# Mutating a minibinder against a PX domain-containing protein

A tryptophan on a β-strand is the landmark of this site on a PX domain-containing protein from Cucujiformia. The binder is a helical miniprotein of 70 residues. All structures and binding effects described here are computed, not measured.

Target: MACFWFNQNKTRIEIPSTEEIANVTFYKIQVFVGEFNWTVNHRYSEFYQLHNQLVVDHGVSKDILPSKKVIRNKHLMFIENRRKGLEEYLQKILIFLKTNYAQVVCRFFTF

Starting binder: NKKEREKKVKKLSPAARKVYRKLKRKTKGNPKALDKFLKLVEKMQKKFGVSELPEELLMIASAVASSALQ

The tryptophan is the target's W38, with F36 nearby and W5 and F6 in an N-terminal loop. Binder helix 4 lies across them, with I60 touching all four, while helix 3 reaches the target's W5, E35 and F36.

## 1. K26R

The binder's K26, in helix 2, grazes the target's T110. K26R leaves predicted binding essentially unchanged. Arginine brushes T110 and F111, probably too lightly to matter, and the starting design stays.

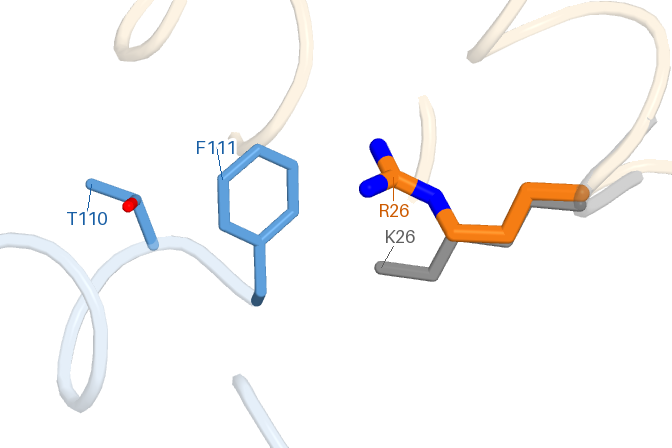
K26R beside the target's T110 and F111, with the old side chain gray, the new one orange and target residues blue. Here and below, any dashes link polar atoms that lie close in one sampled model; the text counts only contacts that most of the models share.

## 2. K26R, L57K, M59R

K26R is joined by two helix 4 mutations: L57 rests on the target's W5, and M59 on R107, T110 and F111. Bearing these substitutions, the binder is predicted to bind less strongly, and no reliable complex emerges. Putting charges on two hydrophobic contacts, one beside the positive R107, is a plausible cause, though neither is isolated.

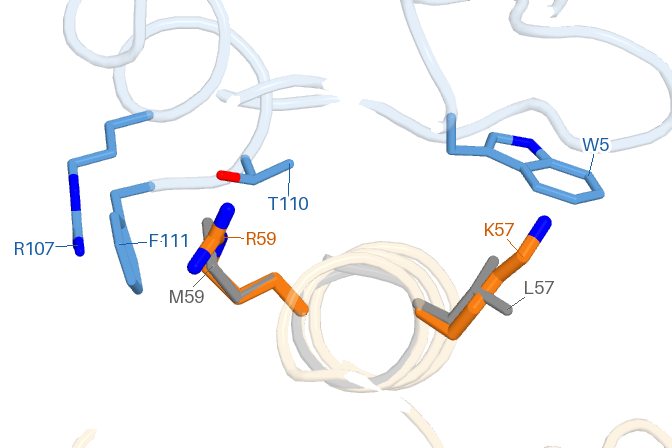
M59R and L57K laid onto the earlier design's pose, with the target's W5, R107, T110 and F111.

## 3. S62G

The binder's S62, in helix 4, has no lasting target contact. Should S62G be made, recognition of the target is predicted to improve. Glycine only skims the target's F111, but binder V19 and K22 now meet that residue, and K22 hydrogen-bonds to its backbone. Removing the side chain may let F111 settle between helices 2 and 4. This mutant becomes the best design so far.

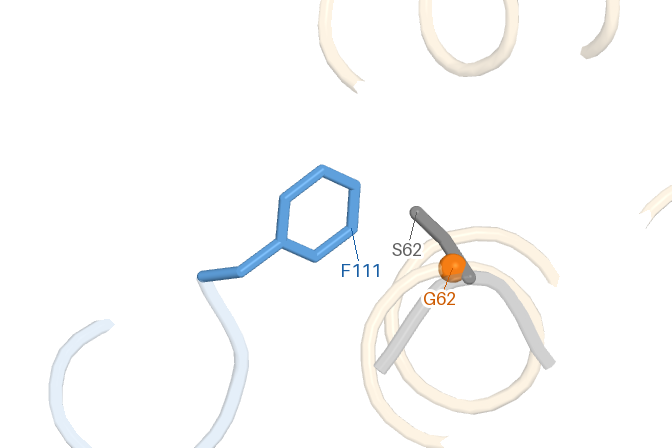
S62G with the target's F111.

## 4. V64I

Here V64I is examined, at a helix 4 residue lying against the target's W38. Predicted binding is largely unaffected. Isoleucine keeps W38 and reaches F36, and binder M59 picks up the target's M1. The extra carbon seems to fit without adding much, and valine stays.

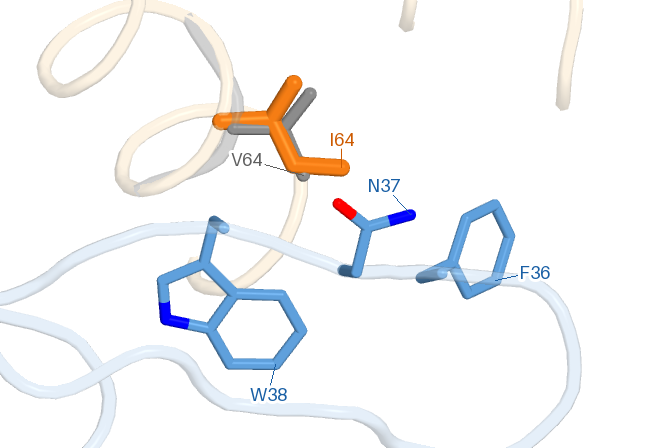
V64I with the target's F36, N37 and W38.

## 5. E56I

The binder's E56, in helix 4, lies along target residues C3 to F6 and hydrogen-bonds to the backbone of F4, W5 and F6. Once E56I is made, the predicted interaction is severely undermined, with no dependable binding pose. Isoleucine cannot accept hydrogen bonds, so the loop's backbone probably loses its anchor.

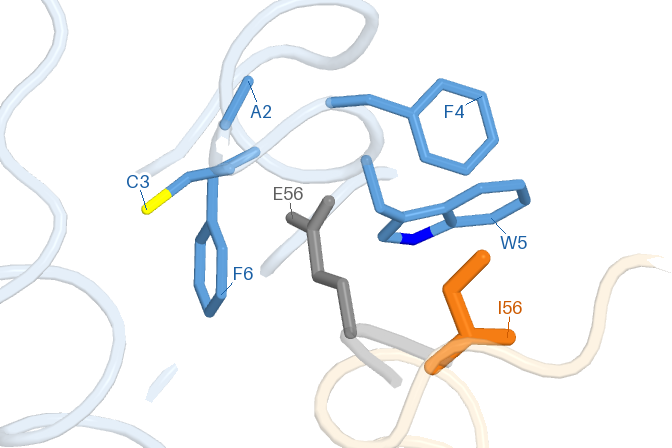
E56I with the target's A2, C3, F4, W5 and F6.

## 6. L23V, E55D, S67F

Binder L23, in helix 2, touches the target's F111. In helix 4, E55 has no steady partner and S67 meets W38 and T39. Together, L23V, E55D and S67F weaken predicted binding, and the complex cannot be placed with confidence. Phenylalanine may crowd the strand, or valine may fall short of F111; the effects cannot be separated.

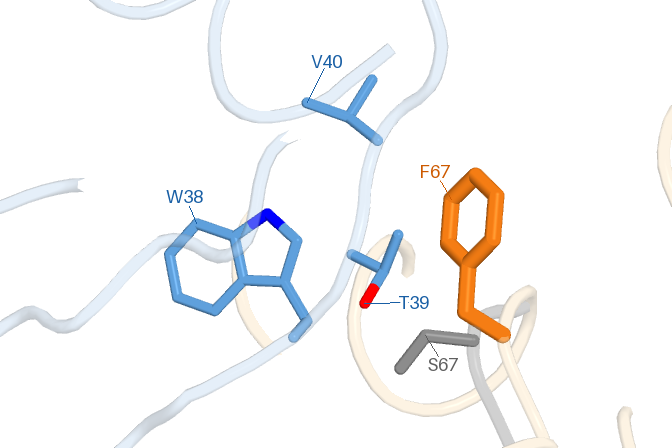
S67F with the target's W38, T39 and V40.

## 7. K22Y

The binder's K22, in helix 2, lies against the target's F111 and hydrogen-bonds to its backbone. Bearing K22Y, the binder is expected to bind about as strongly as before. Tyrosine touches F111 without the hydrogen bond, and binder L23 and K26 lose their F111 contacts. The ring may just compensate for those losses. Lysine stays.

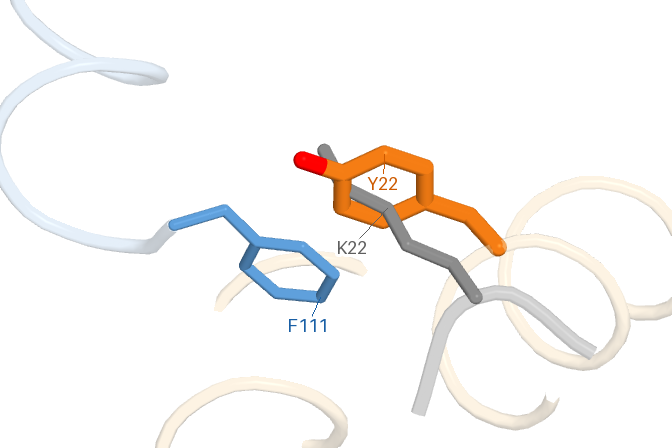
K22Y with the target's F111.

## 8. M44E, Q45A, V64K

In binder helix 3, M44 covers the target's F36 and Q45 has no regular contact; V64 meets W38. Should M44E, Q45A and V64K be made, predicted recognition deteriorates sharply, leaving no credible pose. Burying charges against aromatic rings is a likely cost, but no one mutation can be blamed.

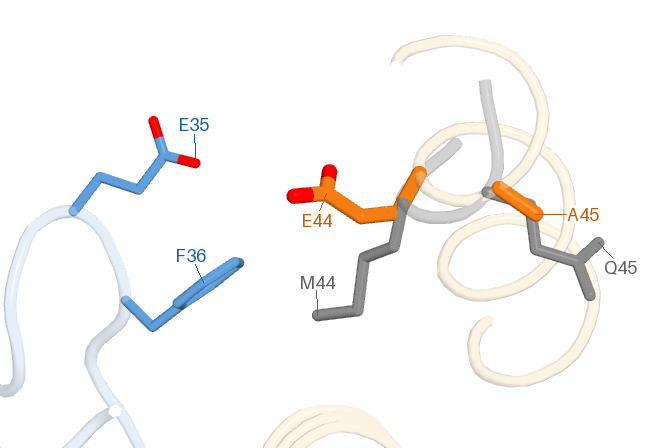
M44E and Q45A laid onto the earlier design's pose, with the target's E35 and F36.

## 9. L57Y

Here L57Y is examined, replacing the binder leucine that touches the target's W5. Computed binding is about the same. Tyrosine finds no steady partner, binder F48 loses W5, and V19 and L23 lose F111. The contacts do not explain why this costs so little. Leucine is kept.

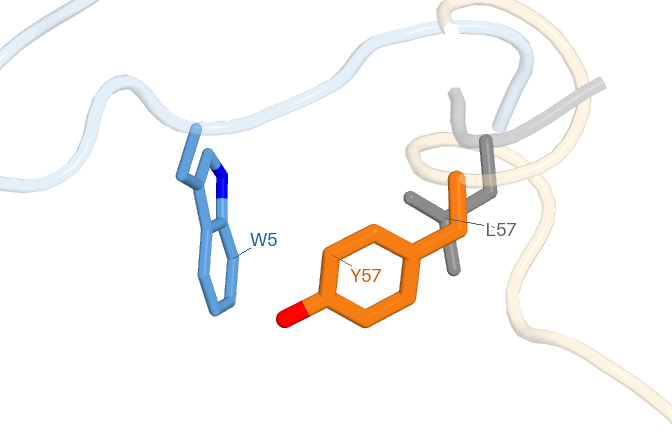
L57Y with the target's W5.

## 10. A63I

The binder's A63, in helix 4, sits against the target's W38 and T110. Once A63I is made, the modelled interaction is greatly weakened, and no trustworthy pose remains. The space probably suits a methyl group, so a branched side chain would push the helix off the target.

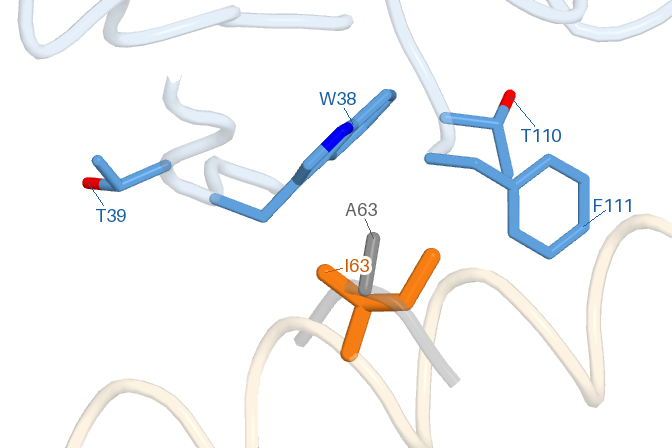
A63I with the target's W38, T39, T110 and F111.

## 11. K47R

The binder's K47, in helix 3, forms a salt bridge with the target's E35. K47R leaves predicted binding much as it is. Arginine keeps the bridge, while binder L23 loses F111. Either positive side chain seems to serve, and lysine stays.

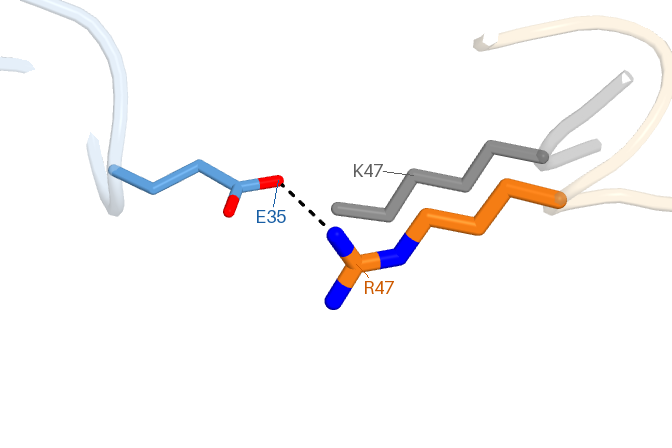
K47R with the target's E35.

## 12. E56L, A63K, V64L

Binder E56 holds the target's N-terminal loop, A63 meets W38 and T110, and V64 meets W38. Bearing E56L, A63K and V64L, the binder is predicted to bind far less strongly, with no settled pose. Losing the carboxylate or enlarging position 63 could each suffice, judging by mutants 5 and 10. The effect of V64L is unknown.

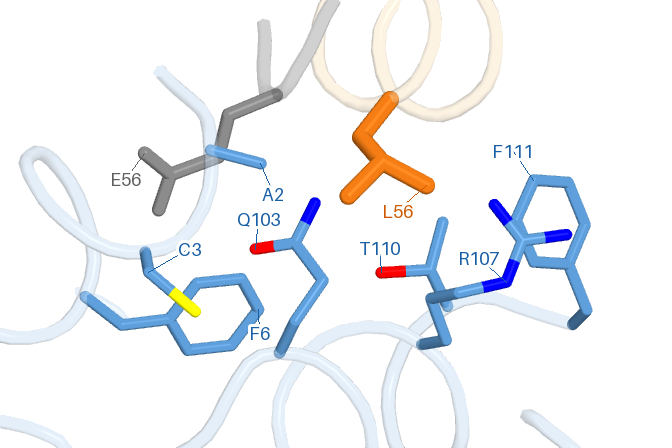
E56L with the target's A2, C3, F6, Q103, R107, T110 and F111.

## 13. S67Q

The binder's S67, near the end of helix 4, touches the target's W38 and T39. Should S67Q be made, recognition is expected to deteriorate. Glutamine keeps W38 and hydrogen-bonds to the backbone of N37 and T39, while binder L23 loses F111. The new bonds apparently do not repay the cost of fitting a longer, flexible side chain.

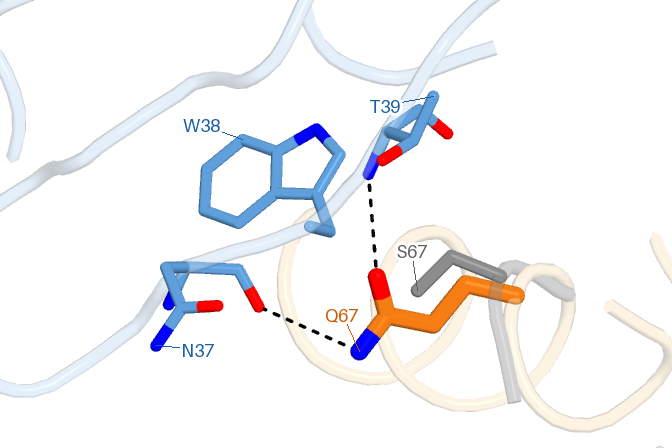
S67Q with the target's N37, W38 and T39.

## 14. E56F

Here E56F is examined, replacing the binder glutamate that bonds to the backbone of the target's F4, W5 and F6. Predicted binding is greatly diminished, and the pose becomes uncertain. Isoleucine, leucine and phenylalanine all lack hydrogen-bond acceptors, which suggests that this position needs one despite its aromatic surroundings.

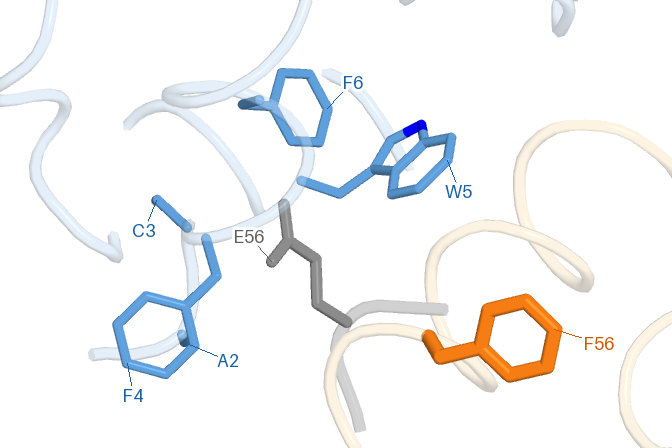
E56F laid onto the earlier design's pose, with the target's A2, C3, F4, W5 and F6.

## 15. V64A

The binder's V64 rests against the target's W38. Once V64A is made, the computed interaction is weakened. Alanine hardly reaches W38, and binder S67 loses T39, although E56 gains the target's M1. Since isoleucine is tolerated, the position seems to need enough hydrophobic bulk to cover the ring.

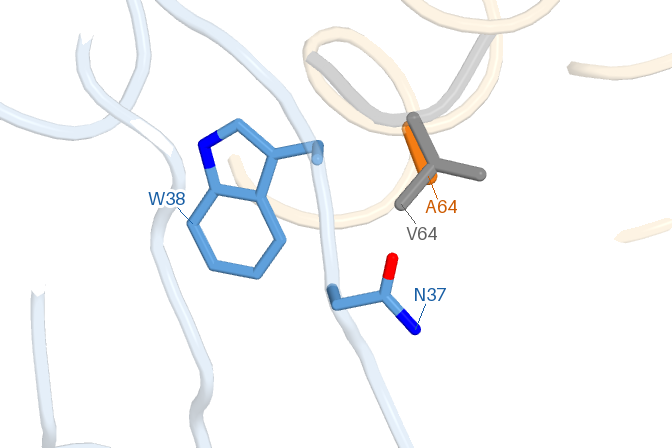
V64A with the target's N37 and W38.

## 16. S66I

The binder's S66, in helix 4, makes no persistent target contact. S66I greatly strengthens predicted binding. Isoleucine lies against the target's F111, and binder S67 gains a hydrogen bond to the T39 backbone. Burying more of the F111 ring probably outweighs two drawbacks: binder V19 loses F111, and K22 comes near the like-charged R107. This mutant, carrying S62G and S66I, is now the best design so far.

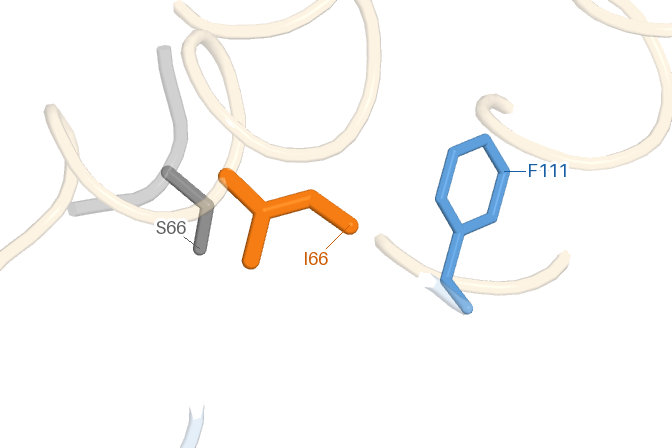
S66I with the target's F111.

## 17. L57R

Binder L57 now touches both W5 and F36 of the target. Bearing L57R, the binder is predicted to bind less strongly. Arginine retains W5 but not F36, and binder K26 loses F111. Given that tyrosine is tolerated earlier without steady contacts, charge beside these rings may matter more than the lost contact.

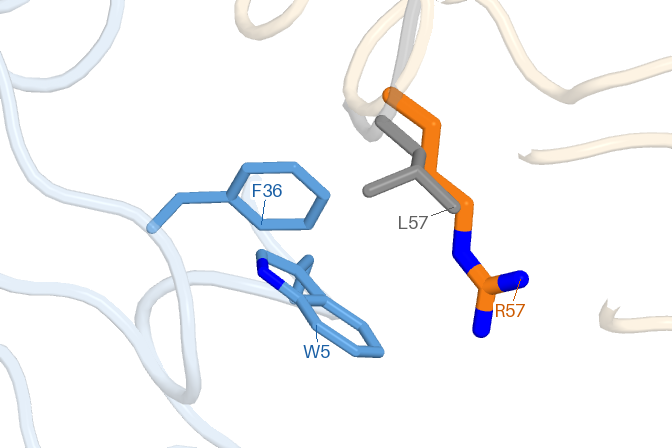
L57R with the target's W5 and F36.

## 18. A61M

The binder's A61, in helix 4, has no stable contact with the target. Should A61M be made, predicted recognition deteriorates steeply, and no convincing complex forms. Target contacts offer no explanation; methionine may crowd the binder's own side chains.

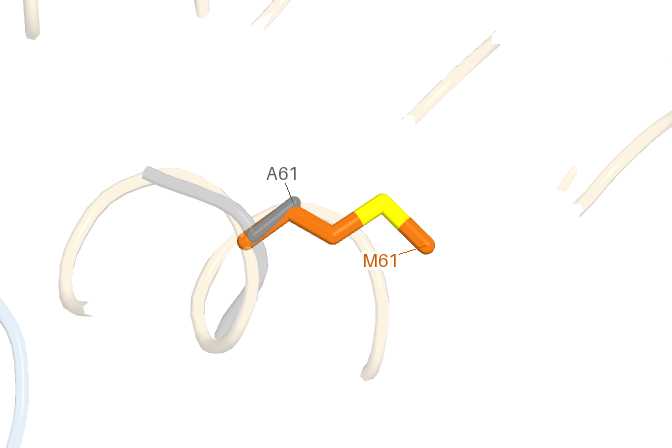
A61M laid onto the earlier design's pose, with no target residue close enough to draw.

## 19. K26R, F48E, A61M

Here K26R, F48E and A61M are examined together. Binder K26 touches the target's F111, F48 in helix 3 touches W5, and A61 has no steady partner. Predicted binding is enhanced. R26 keeps F111, E48 gives up W5, and M61 reaches F36.

Alone, A61M is strongly unfavorable and K26R is neutral in the starting design, so the gain appears to depend on the combination. Removing the F48 ring may make room for methionine, but F48E is never tested alone. All three mutations are kept.

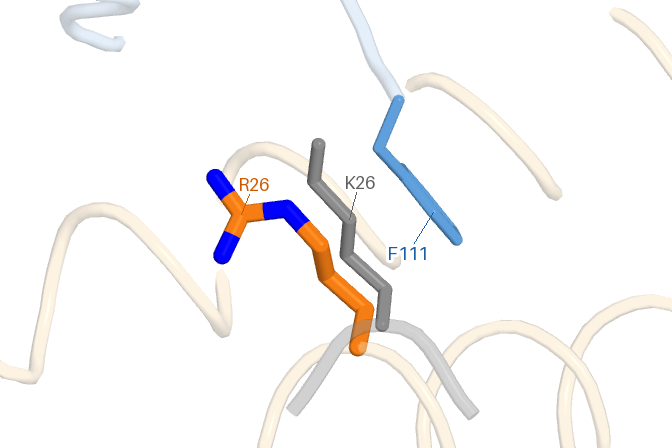
K26R with the target's F111.

## What the predictions favor

The best design overall is mutant 19, carrying K26R, F48E, A61M, S62G and S66I. Its interface is confidently modelled, and its predicted binding is far stronger than that of the starting design.

Final binder: NKKEREKKVKKLSPAARKVYRKLKRRTKGNPKALDKFLKLVEKMQKKEGVSELPEELLMIMGAVAISALQ

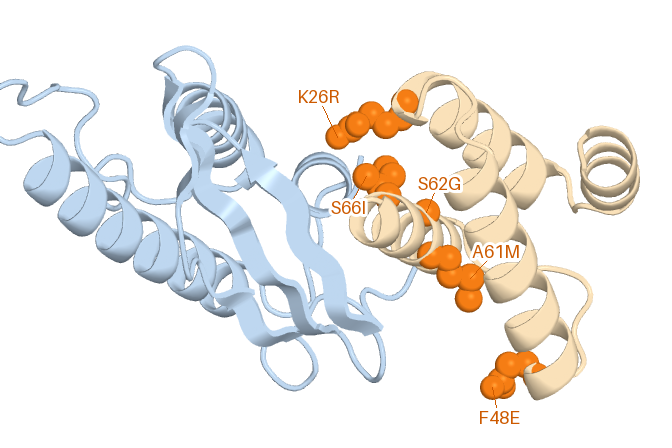
The final complex, with the target pale blue, the binder pale orange and side chains that differ from the start as orange spheres.

The predictions favor hydrophobic cover for the target's aromatic rings. Binder I60, never mutated, spans W5, F6, F36 and W38, with M44, L57 and M61 around F36. Beside W38, position 64 suits valine or isoleucine, while 63 and 67 do best as the small alanine and serine. At the target's F111, glycine at 62 and isoleucine at 66 each improve predicted binding, in a pocket completed by binder K22, L23, R26 and M59.

Among polar contacts, the predictions favor glutamate at 56, which still bonds to the target's F6 backbone in the final design, and either lysine or arginine at 47, opposite E35.

They disfavor hydrophobic replacements at 56, bulk at 63 or 67, alanine at 64 and positive charge at 57. Charges at 44, 59 and 64 are suspect, though tried only in combinations. Methionine at 61 is favored only alongside F48E and K26R, so it should not be carried over on its own.